# Tuning a minibinder against a YpoC-like protein

The target is a YpoC-like domain-containing protein from Bacillaceae.

Target sequence: MMGGCIIAVPEELLTPFFFPDESMEWKEEYSSGYFPEITFIHEAAHYAGLNSMKPWEHREDAIPSLLAAWGDTISSLRNHFKERKPHETKMGMKQATGLFLQYLFWTNGNPVCFPLAKIEKLPGKPVNVHERLSFILSRPTLYHSFIQLEELMKEQEKQYAKLKLSQ

Starting binder: DEVIERAKEKLGGLSGEDEELFEEFIRETYGSVDLSEYLKNEEKIEMQVAHVADFFLEYKKEKNA

Folding the sequences together gives this model.
Amino acid sequence: MMGGCIIAVPEELLTPFFFPDESMEWKEEYSSGYFPEITFIHEAAHYAGLNSMKPWEHREDAIPSLLAAWGDTISSLRNHFKERKPHETKMGMKQATGLFLQYLFWTNGNPVCFPLAKIEKLPGKPVNVHERLSFILSRPTLYHSFIQLEELMKEQEKQYAKLKLSQ
Amino acid sequence: DEVIERAKEKLGGLSGEDEELFEEFIRETYGSVDLSEYLKNEEKIEMQVAHVADFFLEYKKEKNA
Repeated sequence: MMGGCIIAVPEELLTPFFFPDESMEWKEEYSSGYFPEITFIHEAAHYAGLNSMKPWEHREDAIPSLLAAWGDTISSLRNHFKERKPHETKMGMKQATGLFLQYLFWTNGNPVCFPLAKIEKLPGKPVNVHERLSFILSRPTLYHSFIQLEELMKEQEKQYAKLKLSQ
Repeated sequence: DEVIERAKEKLGGLSGEDEELFEEFIRETYGSVDLSEYLKNEEKIEMQVAHVADFFLEYKKEKNA
């Protein structure tokens, strides 16, 4: 079995913010667990037709690891803004925004899909989420973008609670 | 907006050309967003103020380069 290889980023995930090189690494170990910290790895496997876990179909199993990764990422990112480290801030915002997008889509039972207009069909989402994310993606190193991203996550946690009640 | 006022104070007060440049910077960087939105405590407000001031200084350097 081929362990690691380079795959083309599927069309559904192509965006310069996350994949400027339009390629990503796939490893066999990704097929047997949840790795939300490896941005969109499960979506990439899904769109490429590879075997992998589908967190959006098993969200109660997948969400705890996502929230743990979120907590670690936000804590680190808060320090990067405080220390005014723009490179680390950009990398942390990339990671955190990816985690939010996974949370947004998975809590609605869907894999992440671009363009961001796809968000409009999600039933549980923050108010004006498309516009707010577009601002974050275009200006990821602004402190305002970090605050907005934290609020988006809090709002989606409330949406997820509502979605669970309606099931 | 409280954040804008405090950022100008942190910069030592702005007048003339610098005030016009700051207004341009705010429009280009933040558009019409409320810079104090979701800032629930003084620590976050101070961080936003400091960041706006620092980012303006970088903007000004690039405009003058």

Every structure here, and every gain, loss or tie, is a computational estimate rather than a measurement.

## The binder's loop and its neighbors

Round 1 makes the swaps E19D, V33M and N41T. The binder's loop residue Val33 rests against target Phe135 and His144, while Glu19 and Asn41 have no lasting contacts. The variant is predicted to bind more strongly than the starting design and becomes the baseline. Met33 keeps only target Phe135, while target His144 now meets binder Tyr30 and hydrogen-bonds to binder Gln48. That rearrangement may help, though no single swap can take the credit.

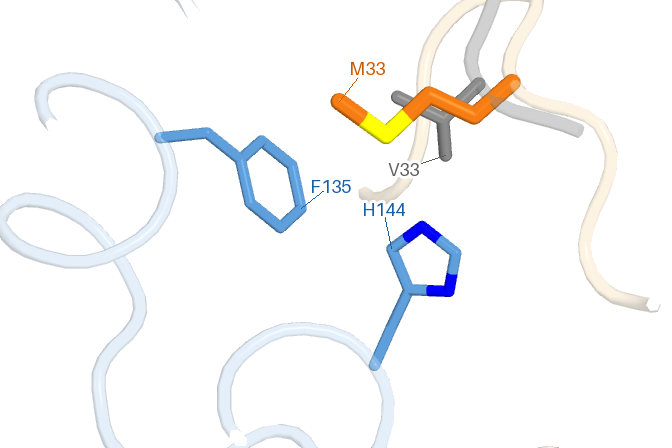
V33M beside target Phe135 and His144, with the old side chain gray, the new one orange and target residues blue. Only one of the repeated predictions is pictured each time, with dashes for its possible hydrogen bonds; the text counts only contacts that most of the models share.

Round 2 combines Y38F, K40E and Q48E. In the loop, Tyr38 lies against target Gln148 and Glu151, and Lys40 has no steady partner. On helix 3, Gln48 touches target Tyr143 and hydrogen-bonds to target His144. Modelled in complex, the variant seems a far weaker binder, with no reliable placement. Losing the glutamine's hydrogen-bond donor is one possible cause.

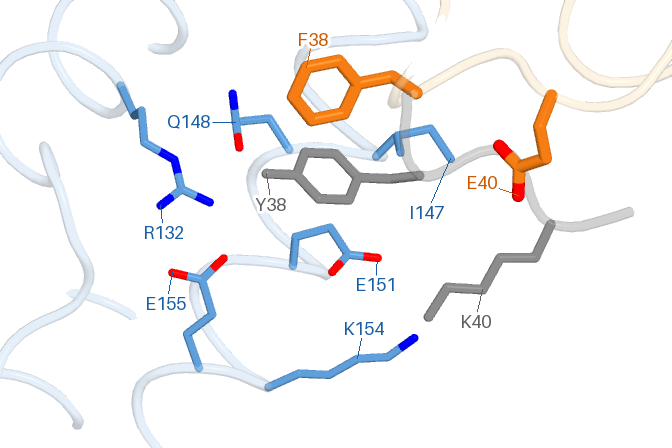
Y38F and K40E near target Gln148, Glu151 and Lys154.

## Helix 3 and the target's Lys82 and Arg84

Round 3 tries E43M, replacing a glutamate that forms a salt bridge with target Lys82. With it in place, the binder is predicted to fall far below the baseline. No convincing complex emerges, suggesting that the charge pair matters.

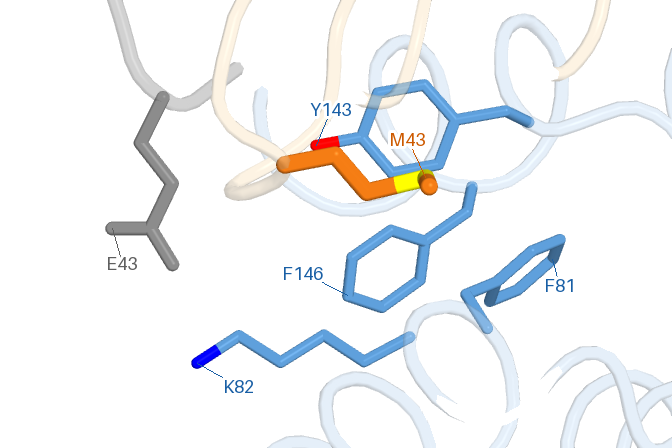
E43M, overlaid on the earlier pose, near target Lys82 and Tyr143.

Round 4 brings E37Q, A50K and H51R. Glu37 grazes target Ile147 and Gln148, and Ala50 grazes target Arg84. His51 hydrogen-bonds to the target's Phe81 backbone and Arg84, and leans on its Tyr143. For this trio, predicted binding gets much worse, and the binder's position is uncertain. New positive charges near target Arg84 may be repelled.

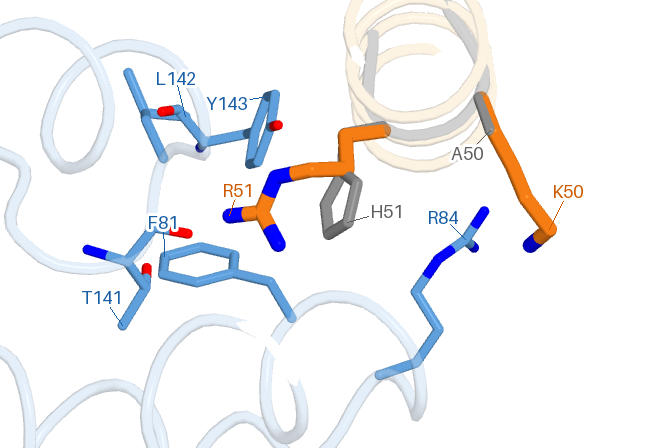
H51R and A50K, overlaid on the earlier pose, near target Phe81, Arg84 and Tyr143.

Round 5 tests M33L, E37A and A50E, changing the methionine on target Phe135 and the same lightly engaged Glu37 and Ala50. The variant is predicted to bind about as strongly as the baseline, which stays. Leu33 holds target Phe135 and Glu50 forms a salt bridge with target Arg84, but binder Tyr30 and Tyr38 lose some packing. The gains and losses may cancel.

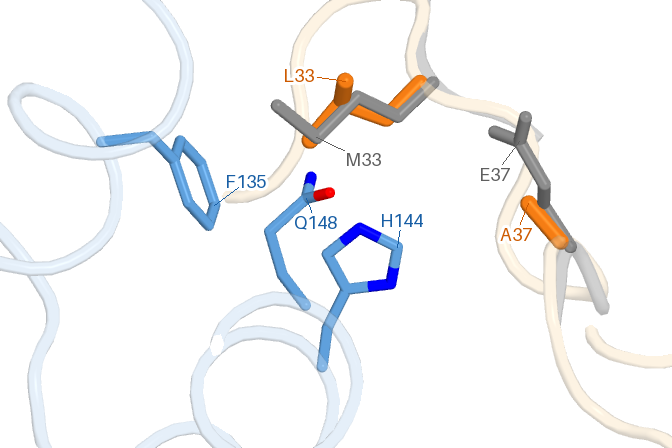
M33L and E37A near target Phe135, His144 and Gln148.

Round 6 makes L39G, M47A and D54N. Leu39 sits against target Ile147, Met47 against target Lys82 and Tyr143, and Asp54 pairs with target Arg84. The modelled variant looks far weaker and finds no dependable pose. It sheds hydrophobic bulk and a charge together, and either could be responsible.

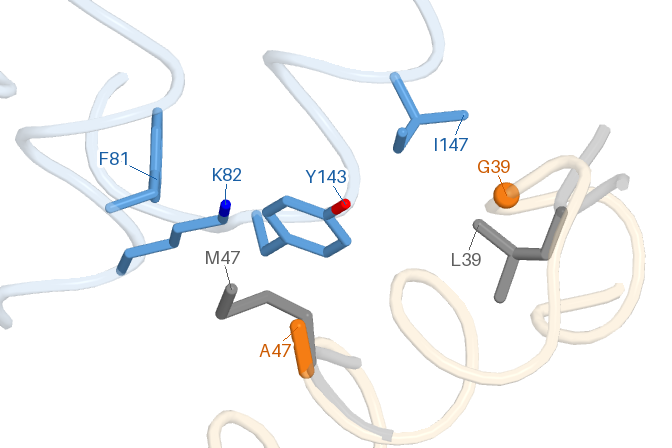
M47A and L39G, overlaid on the earlier pose, near target Lys82, Tyr143 and Ile147.

Round 7 changes only that partner of target Arg84, with D54W. Carrying this swap, the binder is expected to trail the baseline badly, and it cannot be placed with confidence. Tryptophan cannot form the salt bridge and may also be too bulky.

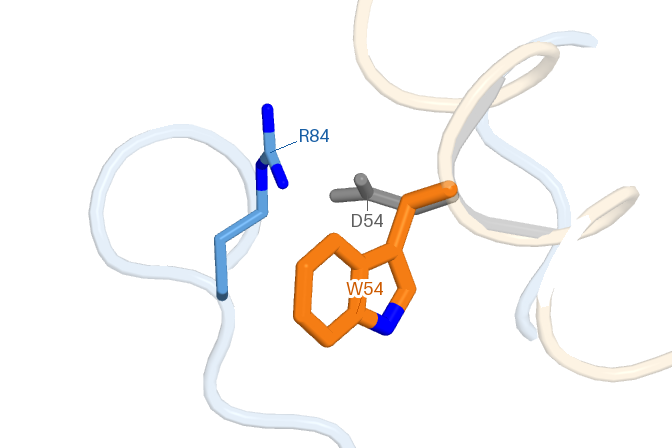
D54W, overlaid on the earlier pose, beside target Arg84.

## Around the target's Leu142, Tyr143 and His144

Round 8 applies Q48R to the glutamine that contacts target Tyr143 and hydrogen-bonds to target His144. Here, predicted binding gets much worse, leaving no trustworthy pose. A long, charged arginine probably cannot reproduce the amide's fit.

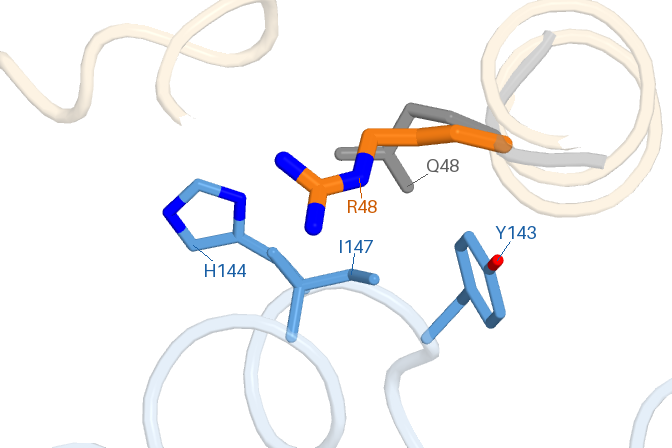
Q48R, overlaid on the earlier pose, near target Tyr143, His144 and Ile147.

Round 9 pairs Y30N with L35R. Tyr30, on helix 2, lies against target Leu142 and His144, and the loop's Leu35 just brushes that histidine. Binding is computed to be far weaker than the baseline's, with no clear docking position. Both swaps put polar groups in place of hydrophobic surface, which may undermine the local packing.

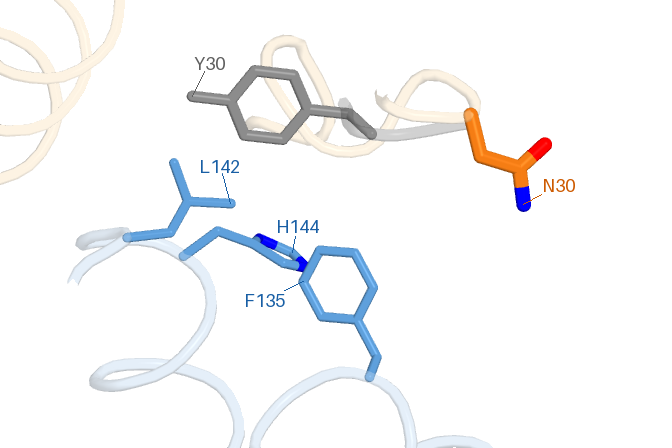
Y30N near target Phe135, Leu142 and His144.

Round 10 tries H51L alone, replacing the histidine that hydrogen-bonds to the target's Phe81 backbone and Arg84. In the model, this appears a much weaker binder, without a settled pose. Leucine's side chain cannot hydrogen-bond, so the site likely needs a polar group.

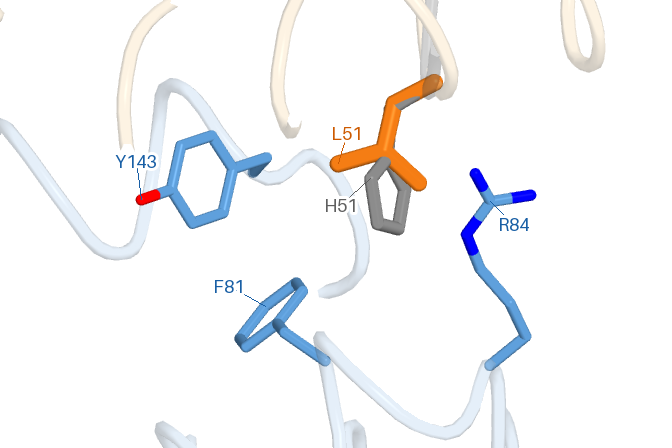
H51L, overlaid on the earlier pose, near target Phe81, Arg84 and Tyr143.

Round 11 makes M47L, where methionine rests on target Lys82 and Tyr143. With leucine in place, the binder is predicted to outperform the baseline and replaces it. Leu47 keeps those contacts and adds target Phe81, while binder Phe55 reaches target Thr141. The branched side chain may fit more snugly, outweighing losses that include binder His51's hydrogen bond to target Arg84.

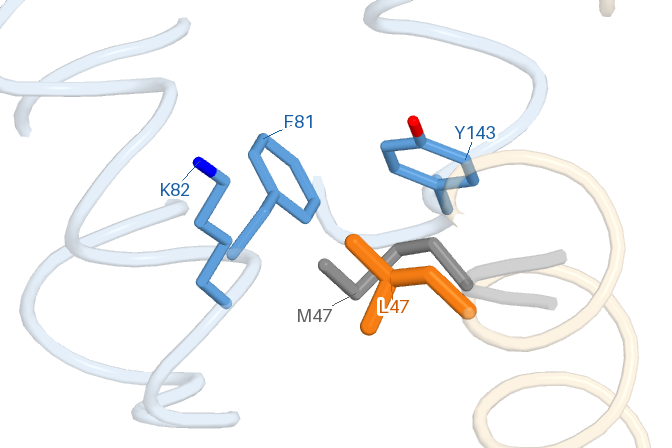
M47L among target Phe81, Lys82 and Tyr143.

Round 12 combines K44Q and A50I on helix 3. Lys44 skims target Tyr143, and Ala50 skims target Arg84. When it comes to this pair, predicted binding improves, and both swaps carry forward. Ile50 now presses against target Arg84, while Gln44 lightly touches target Tyr143 and Ile147. Either added packing or less positive charge could explain the gain.

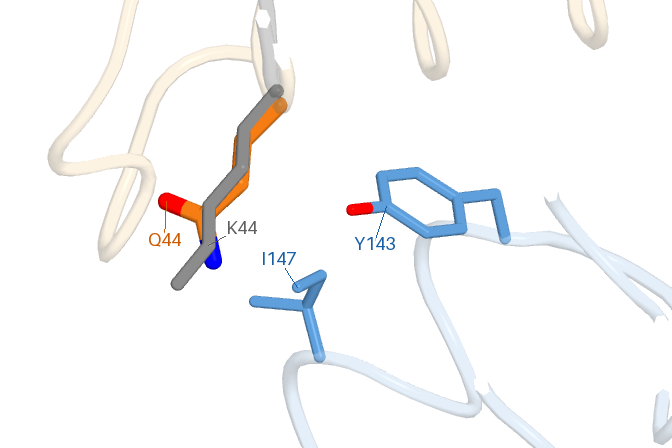
K44Q near target Tyr143 and Ile147.

Round 13 brings Y30R, L35F and Q48D. All three old residues meet target His144: Tyr30 by packing, Leu35 glancingly and Gln48 through a hydrogen bond. The variant is predicted to bind far less strongly than the baseline, and its placement is unreliable. Disrupting the histidine's surroundings is a plausible cause.

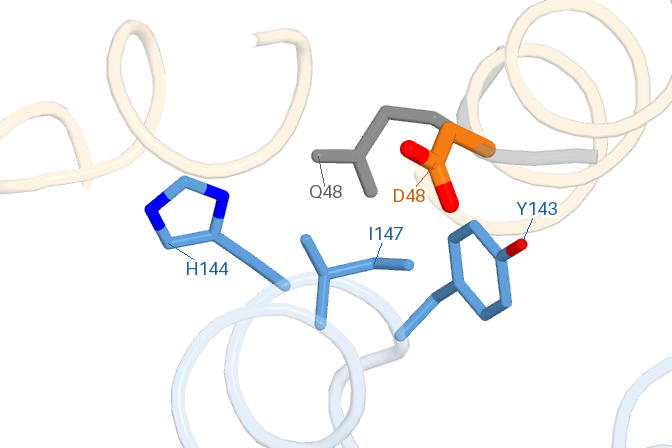
Q48D, overlaid on the earlier pose, near target Tyr143, His144 and Ile147.

Round 14 tests E2I, D34S and H51N. Glu2, on helix 1, has no steady target contact, and Asp34 grazes target His144. His51 bonds to the target's Phe81 backbone and lies against its Phe81 and Tyr143. The modelled variant seems a stronger binder and becomes the baseline.

Asn51 hydrogen-bonds to the backbone of target Thr141 and Tyr143, and binder Gln48 gains a bond to the target's His144 backbone. The shorter amide may suit this target loop better. Contacts at binder positions 2 and 34 are unchanged, though those swaps could still contribute.

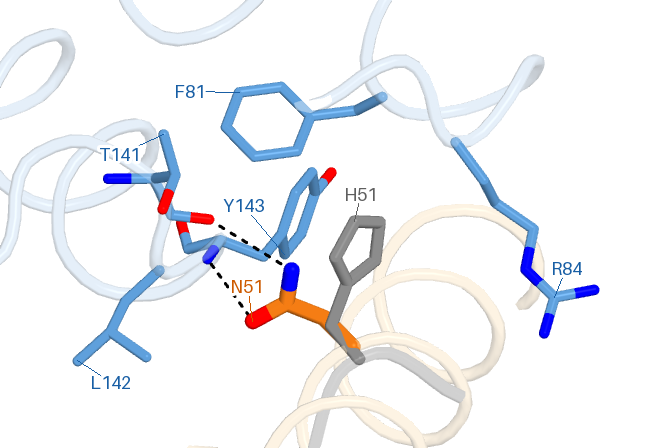
H51N near target Phe81, Thr141, Leu142 and Tyr143.

## Where the binder's loop and helix 3 flank target His144

Round 15 makes M33V and N51H, restoring the starting residues. Met33 touches target Phe135, and Asn51 holds the backbone of target Thr141 and Tyr143. With both reverted, the binder is predicted to underperform the baseline. Val33 shifts to target His144, His51 returns to target Phe81, and binder Gln48 loses its hydrogen bonds to target His144. This supports a role for that polar network without separating the swaps.

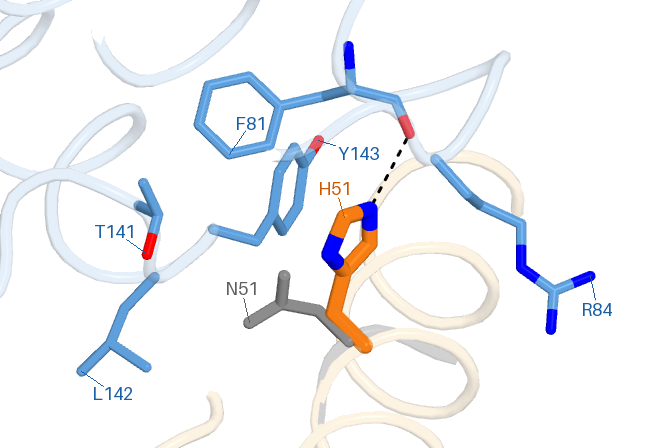
N51H near target Phe81, Thr141 and Tyr143.

Round 16 isolates L35R, at a leucine that only brushes target His144. For this swap, predicted binding gets much worse. Arg35 makes the same faint contact, but binder Gln48 loses its hydrogen bond to the histidine's side chain. The contacts hardly explain so large a drop; perhaps leucine helps shape the binder's loop.

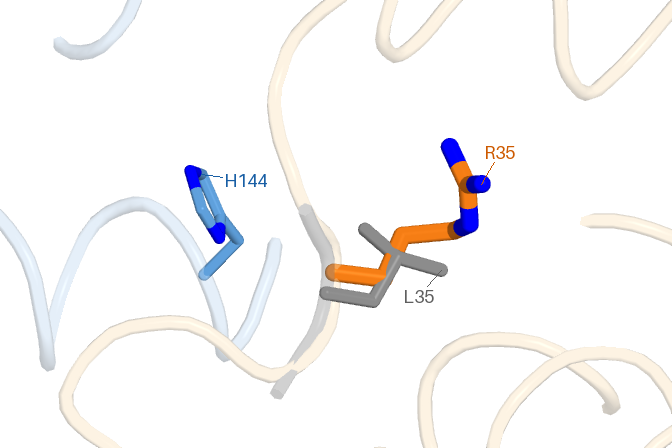
L35R beside target His144.

Round 17 combines Y38G, L47I and N51H. Tyr38 lies on target Ile147 and Glu151, Leu47 on target Lys82 and Tyr143, and Asn51 bonds to the target's loop backbone. Computed binding is far weaker than the baseline's. Gly38 scarcely reaches the target, Ile47 loses target Lys82, and His51 turns to target Phe81. Binder Gln48 again loses its hydrogen bonds, so several losses probably add up.

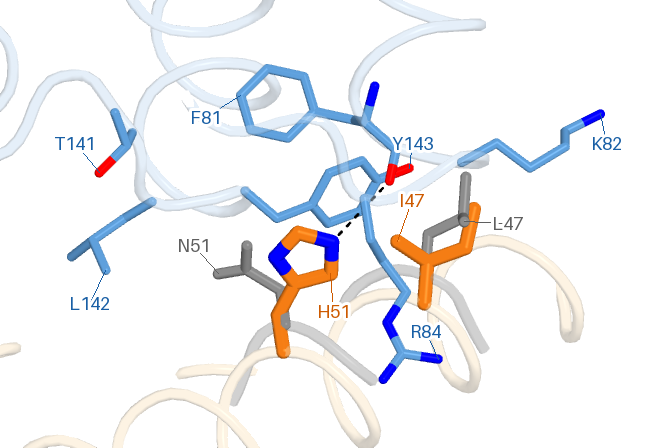
N51H and L47I near target Phe81, Lys82, Arg84 and Tyr143.

Round 18 pairs Y38G with Q48N, changing that same tyrosine and the glutamine bonded to target His144's backbone and side chain. Modelled with the target, the variant seems weaker than the baseline. Gly38 barely makes contact, and Asn48 keeps only its packing against target Tyr143. Asparagine may be too short for the hydrogen bonds, though the missing tyrosine ring could also matter.

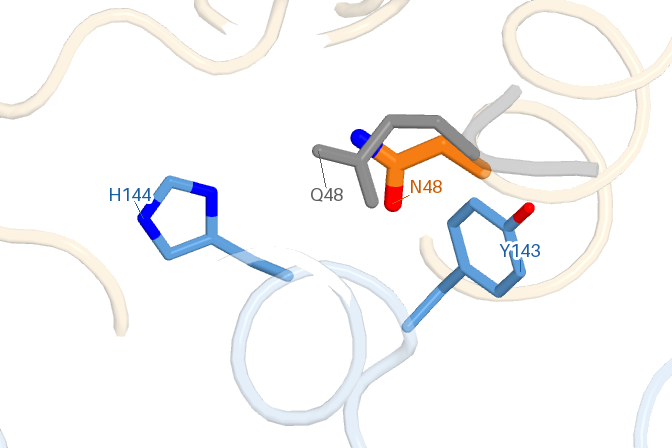
Q48N beside target Tyr143 and His144.

## The whole interface

The best design comes from round 14 and is predicted to bind far better than the start. It carries E2I, E19D, V33M, D34S, N41T, K44Q, M47L, A50I and H51N.

Final binder: DIVIERAKEKLGGLSGEDDELFEEFIRETYGSMSLSEYLKTEEQIELQVINVADFFLEYKKEKNA

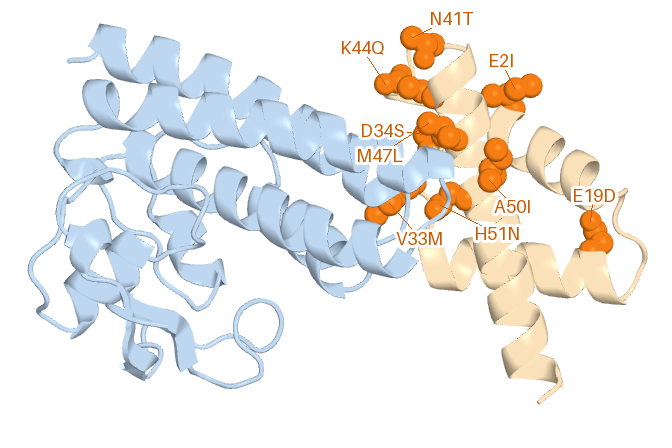
The final complex, with the target pale blue, the binder pale orange and side chains that differ from the start as orange spheres.

The predictions favor neutral amides of the right length at the center of the interface: binder Gln48 for target His144, and binder Asn51 for the backbone of target Thr141 and Tyr143.

Around them, they favor hydrophobic and aromatic packing. The binder's Leu47 meets target Lys82 and Tyr143, its Tyr30 and Phe55 meet target Leu142, and its Tyr38 and Leu39 cover target Ile147. Methionine, or perhaps leucine, at binder position 33 suits target Phe135. Acidic side chains at binder positions 43 and 54 pair with target Lys82 and Arg84, with binder Ile50 lying against that arginine.

The clearest things to avoid, each predicted to be very costly alone, are methionine at binder position 43, tryptophan at 54, leucine at 51, and arginine at 35 or 48. Acids at 48, replacing Tyr30 with asparagine or arginine, and trimming packing residues to glycine or alanine also look unfavorable, though that evidence comes only from combined swaps.